Interviewer: The starting design is an 88-residue minibinder against a rhodanese domain protein from Eubacteriales.

Target sequence: MNEFRNINVNELEDIMDKINLIDIREKDEYELKSLKYTKNIPMHELLENYDDYLNTDEEYYLICETGRRSFITAAELADAGYRVINVSGGTSGYLGEKLN

Starting binder: MSRAELRRAIWERLERLGRSNTESVEELQEALAQILELTGRGDVRGAIEFIETAENPFVRFFLLYQLAKRLEARGEDPEEVERHMRAQ

The two are predicted to dock like this:
Amino acid sequence: MNEFRNINVNELEDIMDKINLIDIREKDEYELKSLKYTKNIPMHELLENYDDYLNTDEEYYLICETGRRSFITAAELADAGYRVINVSGGTSGYLGEKLN
Amino acid sequence: MSRAELRRAIWERLERLGRSNTESVEELQEALAQILELTGRGDVRGAIEFIETAENPFVRFFLLYQLAKRLEARGEDPEEVERHMRAQ
């Protein structure tokens, strides 16, 4: 089993524009409120097609509403050999201003 | 049902259960570490018993799924664990 880290969304403030940050929520959730510098790839699309979206040579941060869906997704992707980090707290826990 | 269809069904259930707001990511990580410890010493029954103490159905189902995957990766039969998953 491959491990992955968790990082709180508010710890990303200074690096958000320098990382691969994937919002795995559905499109309607993303359109209502989402962090800047993110790419929206819904959980089911990502898990079914990760070879099309991800490279094993890169590191990806996964964010959802509260951190639970992204935790599940990180567990699956880490087992598939990808370097992933779960963003705990999610969009609803973000206290900053870098919103779309 | 193919293996891929089974995984999709598991992911859909986990997504639905994970929308509940009942436990922290830190609690999930600690529980997973306990499963790794128990299975690392061959105590699969102890891992199942530990999972059954969780009151949150998301936690139970997630941990059972992780346990089944771990058994399969080690060449062990996950059938008992999968029966517990179906009983959820």
């Amino acid at each position: 089993m491959n491990e992955f880290r968790n990082i709180n969304v508010n710890e990303l403030e200074d690096i958000m524009d320098k990382i691969n940050l994937i919002d795995i929520r559905e499109k309607d959730e993303y359109e209502l409120k989402s962090l800047k510098y993110t790419k929206n790839i819904p959980m089911h699309e990502l898990l079914e097609n990760y070879d099309d979206y991800l490279n094993t040579d890169e590191e990806y941060y996964l964010i959802c509403e509260t951190g639970r869906r992204s935790f599940i997704t990180a567990a699956e992707l880490a087992d598939a050999g990808y370097r992933v980090i779960n963003v705990s707290g999610g969009t609803s826990g973000y206290l900053g201003e870098k919103l779309n | 049902m193919s293996r891929a269809e089974l995984r999709r069904a598991i992911w859909e259930r986990l997504e639905r259960l994970g929308r509940s707001n009942t436990e922290s990511v830190e609690e999930l990580q600690e529980a997973l570490a306990q499963i790794l410890e128990l299975t690392g010493r061959g105590d699969v029954r102890g891992a199942i018993e530990f999972i059954e103490t969780a009151e949150n159905p998301f936690v139970r189902f997630f941990l059972l799924y992780q346990l089944a995957k771990r058994l399969e990766a080690r060449g062990e039969d996950p059938e008992e664990v999968e029966r517990h998953m179906r009983a959820q």

How does it sit?

Designer: All the structures and shifts in binding here come from computation, not measurement. Binder helices 1, 2 and 4 face the target, with L14, V25, L28, F58 and F62 gathered around the target's hydrophobic F71 and I72. Binder W11 rests against target L47 and E76, while binder L32 and L36 cover target M1.

Among the polar contacts, binder Q29, Y65 and the G18 backbone hydrogen-bond to target N6, E76 and R68, respectively. Salt bridges join binder R8 to target E48, binder E15 to target R69, and binder K69 to target E76 and D79.

Interviewer: What does the first round, E12R/R19K, do?

Designer: Predicted affinity rises, and both replacements are carried forward. Binder E12 has no steady contact, whereas R12 grazes target E48. K19, like the arginine it replaces, sits near the positive target R69. Binder W11 gains a hydrogen bond to target E76, although binder R8 and E15 lose their salt bridges. Added positive charge near target E48 may help, but neither replacement is tested alone.

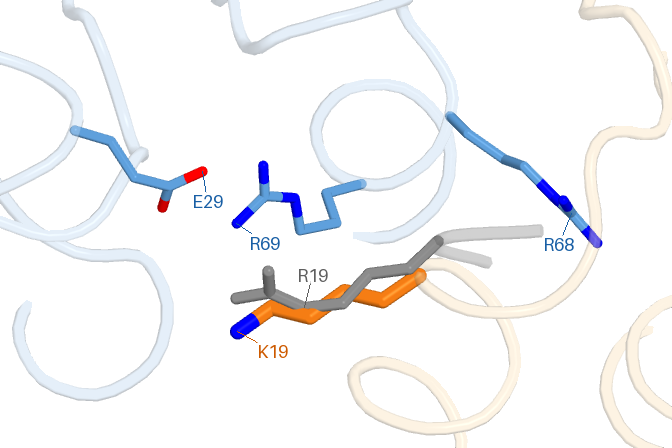
Binder R19K, with the old side chain in gray, the new one in orange, and target E29, R68 and R69 in blue. Throughout, dashed lines are the polar contacts of just the one model drawn; only those that persist from model to model count as bonds in the text.

Interviewer: What about Q66L?

Designer: Computed binding goes down sharply. Binder Q66, on helix 4, lies against target M1, and with leucine the binder has no reliable placement. Leucine would normally suit a methionine neighbor, so that contact doesn't explain the loss.

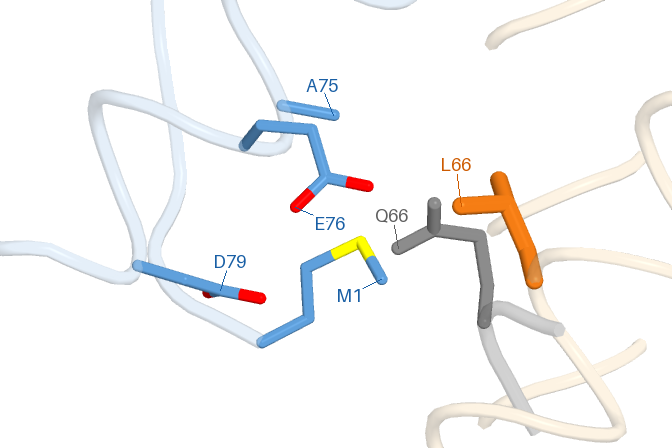
Binder Q66L with target M1, A75, E76 and D79.

Interviewer: And reversing a charge on helix 1, with R8E?

Designer: That is expected to hurt. Both side chains touch target E48, but glutamate puts one negative charge beside another. Repulsion is a plausible cost, and a new contact between binder R12 and target H44 doesn't make up for it.

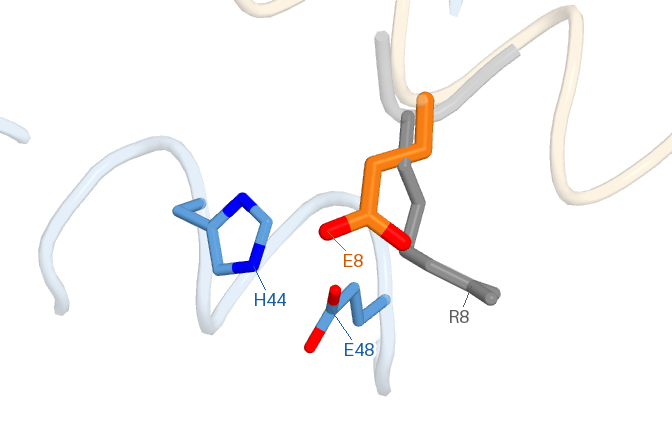
Binder R8E with target H44 and E48.

Interviewer: How does E15D/F62G fare?

Designer: The modelled interaction gets weaker. Binder D15 forms a salt bridge with target R69, but gives up target M43 and lies near target E29 as well as E26. Binder F62 covers target F71, I72 and A75, whereas glycine only skims I72. Binder W11 and L14 also lose touch with target E76 and I72, respectively. Removing the ring probably leaves a hollow in the hydrophobic center, though either replacement could contribute.

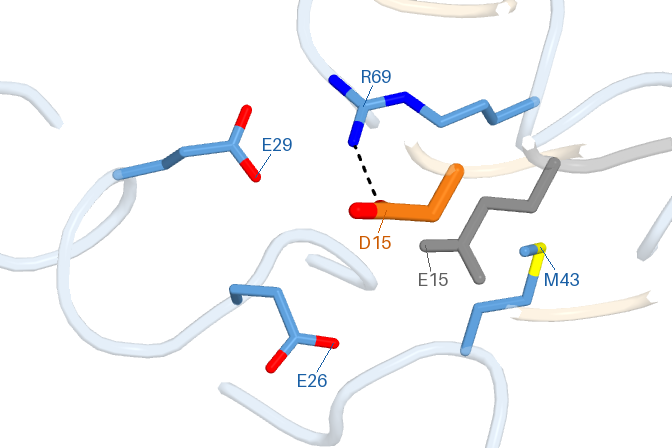
Binder E15D with target E26, E29, M43 and R69.

Interviewer: What comes of L14I/Y65N?

Designer: The pair is predicted to be very damaging. In the best design so far, L14 touches target I72, and Y65 both leans on target E76 and hydrogen-bonds to it. The variant yields no trustworthy complex. Asparagine may be too short to reach, or isoleucine's branching may fit the helix poorly, but this round can't separate the two.

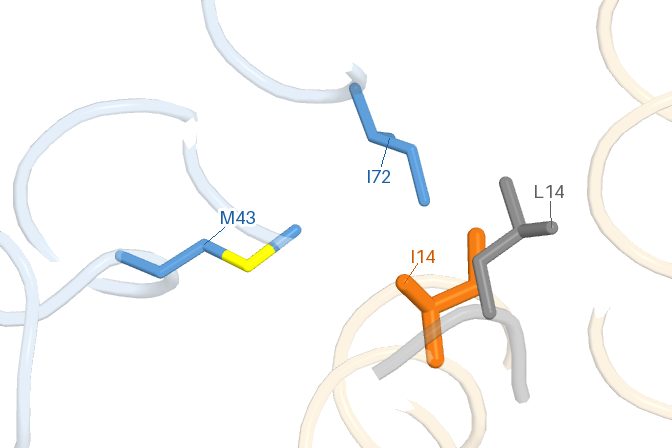
Binder L14I with target M43 and I72.

Interviewer: And R8Q/F62H?

Designer: Predicted affinity falls. Binder Q8 hydrogen-bonds to target E48, which arginine simply rests against. Binder H62 keeps target F71 but loses I72 and A75, and binder V25 leaves target G67. A smaller, more polar ring seems a poorer cover for that patch, although the lost charge at binder position 8 may matter too.

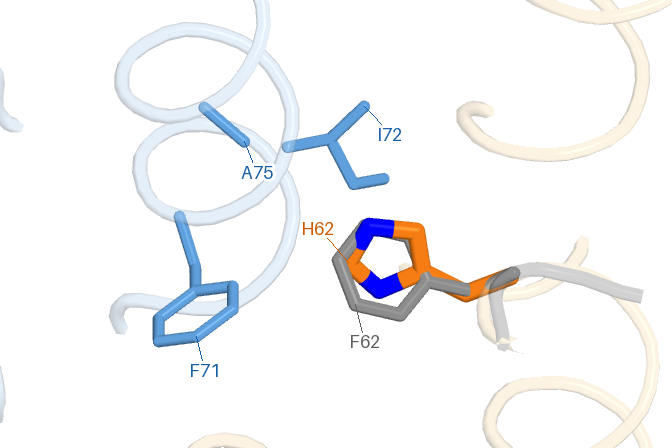
Binder F62H with target F71, I72 and A75.

Interviewer: What happens with G18N/F58M?

Designer: Computed binding goes down. Binder position 18 keeps its hydrogen bond to target R68, which uses the backbone and so needs no particular side chain. Binder F58 lies against target R68 and I72, while methionine only brushes them. Binder E15 gains a hydrogen bond to target H44. These contacts don't reveal which replacement is responsible.

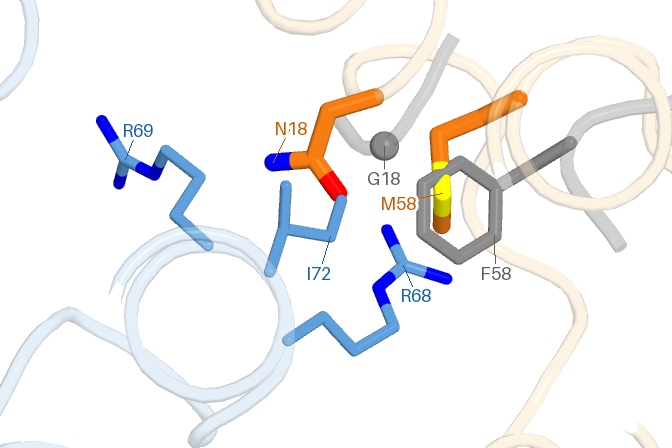
Binder G18N/F58M with target R68, R69 and I72.

Interviewer: What does F58L do?

Designer: The modelled interaction gets stronger, so E12R/R19K/F58L becomes the best design so far. Leucine gives up the ring's contacts with target R68 and I72 and makes no steady ones itself. The gains are elsewhere: binder L17 now meets target I72, and the backbones of binder L17 and S20 hydrogen-bond to target R68, while that of binder N21 lets go. The smaller side chain may allow the end of helix 1 to settle more favorably.

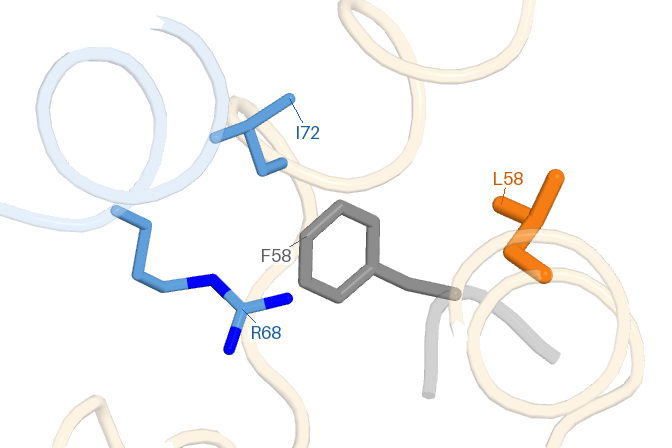
Binder F58L with target R68 and I72.

Interviewer: On that background, how does Q29I/Q66L do?

Designer: Predicted affinity falls steeply, and the binder's position becomes uncertain. Binder Q29, on helix 2, touches target F71 and hydrogen-bonds to target N6, a bond that isoleucine's side chain cannot make. But Q66L, beside target M1, is already very damaging by itself in the earlier prediction, so the share due to Q29I is unknown.

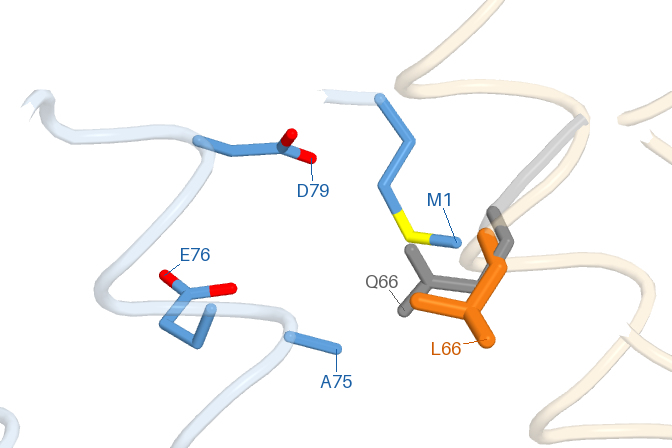
Binder Q66L, from the Q29I/Q66L pair, with target M1, A75, E76 and D79.

Interviewer: What about L17A?

Designer: It is expected to hurt badly. Binder L17 offers its side chain to target I72 and its backbone to target R68, and with alanine no dependable arrangement emerges. Alanine suits helices and has the same backbone, so missing hydrophobic bulk is the likely cause.

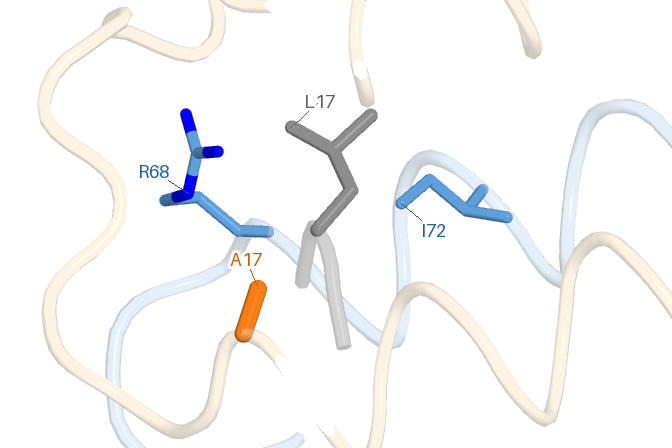
Binder L17A, overlaid on the earlier design's pose, with target R68 and I72.

Interviewer: And L17Q?

Designer: Computed binding again drops a long way, with no reliable complex to inspect. Glutamine is close to leucine in size, but would bring a polar amide to the spot beside target I72. That suggests the position needs nonpolar character as well as bulk.

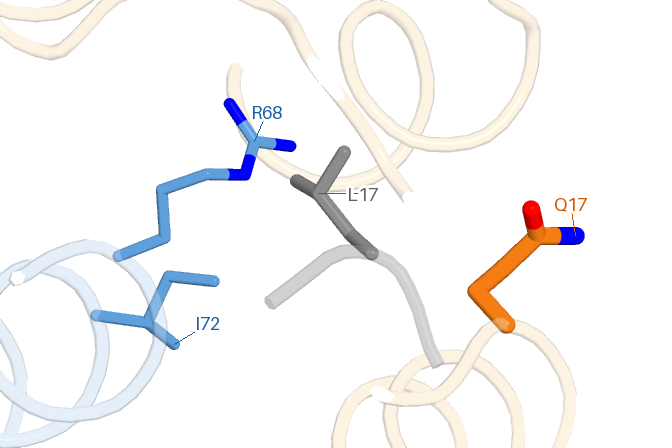
Binder L17Q, overlaid on the earlier design's pose, with target R68 and I72.

Interviewer: How does R8F turn out?

Designer: It is predicted to be damaging. Arginine reaches target E48, whereas phenylalanine finds no lasting partner, and binder W11 stops resting against target E76. This acidic edge of the target seems to suit a flexible, positive side chain better than an aromatic ring.

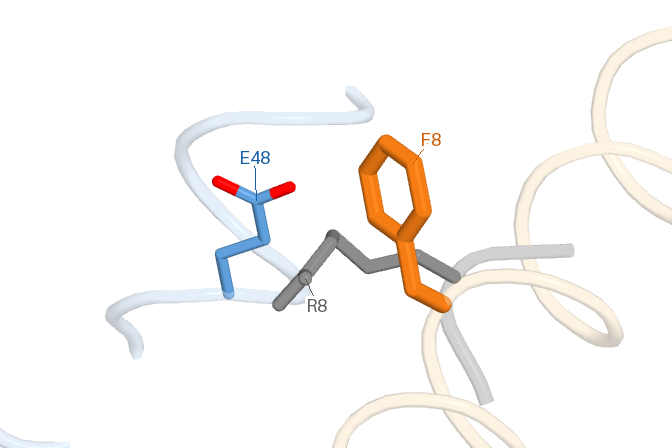
Binder R8F with target E48.

Interviewer: What is the effect of E15K?

Designer: The modelled interaction weakens. Binder E15 touches target M43 and sits near the like-charged target E26. Lysine turns that mismatch into a salt bridge, but loses M43. The hydrogen bond from binder W11 to target E76 also goes, as does the contact of binder L36 with target E3. The new salt bridge apparently doesn't repay those losses.

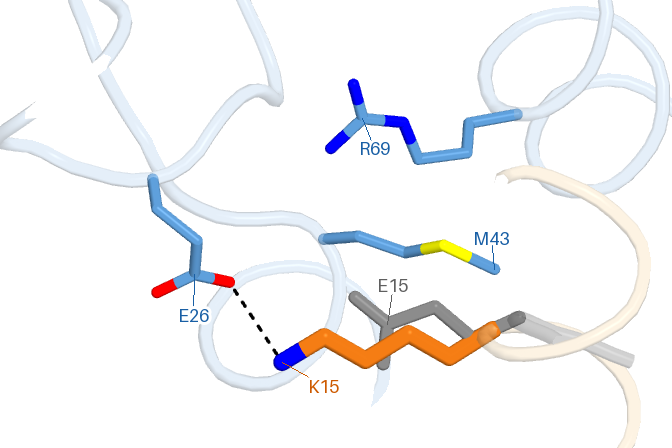
Binder E15K with target E26, M43 and R69.

Interviewer: What does R8E do now that the binder carries L58?

Designer: Predicted affinity falls here too. Glutamate finds a hydrogen bond to target H44, but again places negative charge by target E48, arginine's partner, and binder W11 loses its hydrogen bond to target E76. The same result on both backgrounds supports a charge mismatch.

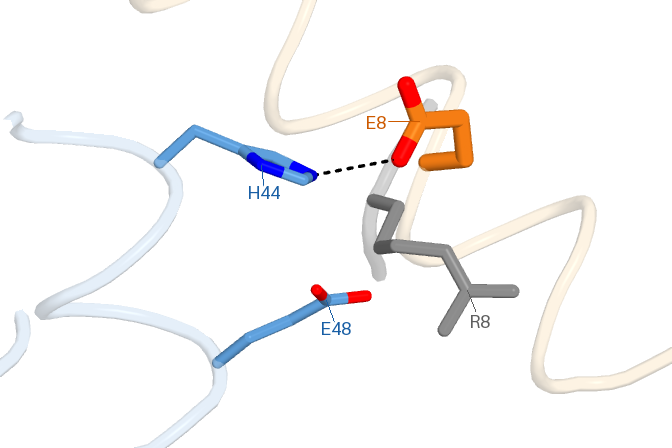
Binder R8E on the L58 background, with target H44 and E48.

Interviewer: And L17Y?

Designer: It is expected to hurt, though less than alanine or glutamine there. Tyrosine keeps leucine's contact with target I72, but binder positions 17 and 20 each lose a hydrogen bond to target R68. The ring probably supplies nonpolar surface while fitting less neatly.

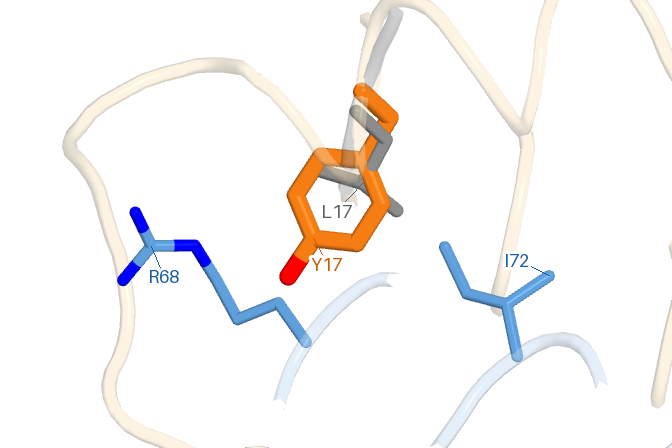
Binder L17Y with target R68 and I72.

Interviewer: What happens with E15A?

Designer: Computed binding goes up a great deal, and the replacement joins the best design so far. Alanine keeps the contact with target M43 and removes the negative charge near target E26. Binder V25 also trades target R68 for S88. With both acidic E26 and basic R69 nearby on the target, either charge may meet an unfavorable neighbor. A small, neutral, helix-favoring residue would avoid that, which also fits the results for lysine and for the pair containing aspartate.

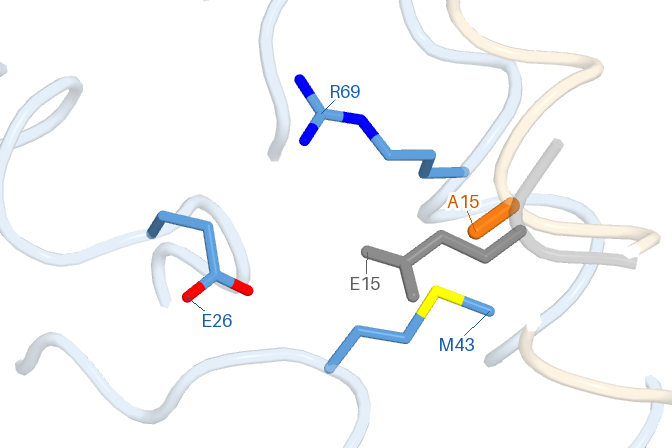
Binder E15A with target E26, M43 and R69.

Interviewer: How does E23F/Q66Y fare?

Designer: The modelled interaction gets much weaker. In a binder loop, F23 keeps the backbone hydrogen bond to target R68 and adds contact with that residue, while binder Y66 still touches target M1. Elsewhere, binder K19 comes up against the like-charged target R69, and binder W11, S20 and V25 lose contacts with target E76, R68 and G67, respectively. Those shifts may be the cost, but neither replacement can be singled out.

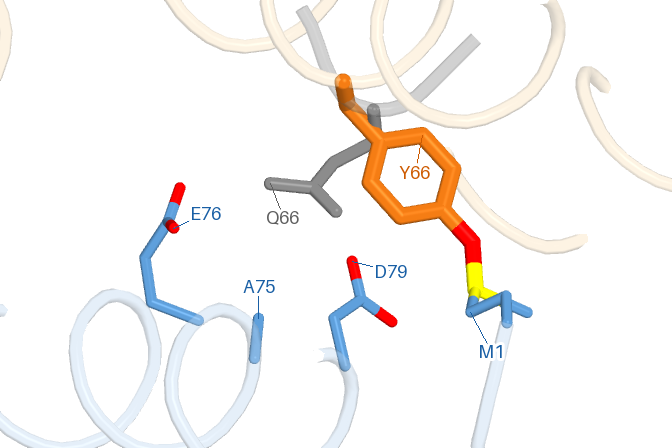
Binder Q66Y with target M1, A75, E76 and D79.

Interviewer: What about Q29V?

Designer: It is predicted to be severely damaging. In the best design so far, Q29 hydrogen-bonds to target N6 and the backbone of target F4 while lying against F71. With valine, the binder can't be placed with confidence. Valine is shorter and has no amide, so losing that polar anchor is a likely reason, consistent with the round containing Q29I.

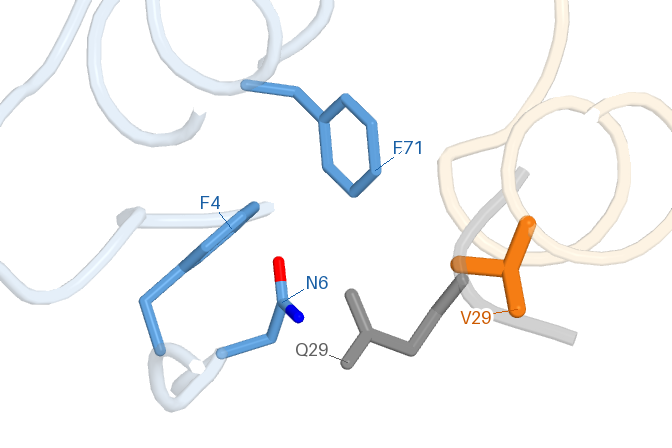
Binder Q29V with target F4, N6 and F71.

Interviewer: Which design comes out best overall?

Designer: The one carrying E12R/E15A/R19K/F58L. Its predicted binding is far better than that of the start, and its interface is modelled with confidence.

Final binder: MSRAELRRAIWRRLARLGKSNTESVEELQEALAQILELTGRGDVRGAIEFIETAENPLVRFFLLYQLAKRLEARGEDPEEVERHMRAQ

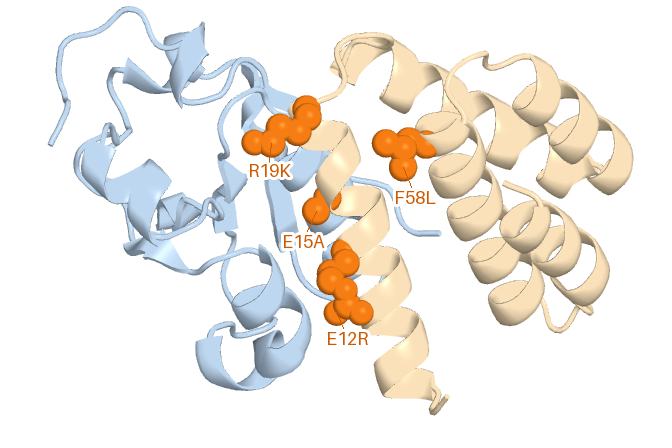
The whole final complex, with the target in pale blue, the binder in pale orange, and the side chains changed by E12R/E15A/R19K/F58L as orange spheres.

Interviewer: So what does this target want from a binder?

Designer: The predictions favor a hydrophobic cover over target F71 and I72, built from binder L14, L17, V25, L28, L32 and F62. Leucine is the best residue tried at binder position 17, and it beats phenylalanine at 58 even without a steady contact. The case for keeping binder L14, F62 and Y65 rests on their contacts and on paired replacements.

Around that center, they favor polar anchors: binder Q29 at target F4 and N6, binder Y65 at target E76, binder K69 at target E76 and D79, and the backbone of binder S20 and E23 at target R68. They also prefer binder R8 by target E48, with binder W11 alongside, a small neutral A15 by target M43, and Q66 by target M1.

On the binder, they argue against an acid or phenylalanine at 8, either charge at 15, alanine, glutamine or tyrosine at 17, a branched nonpolar residue at 29, and leucine at 66. An added salt bridge or hydrogen bond is no guarantee of higher predicted affinity when contacts elsewhere give way.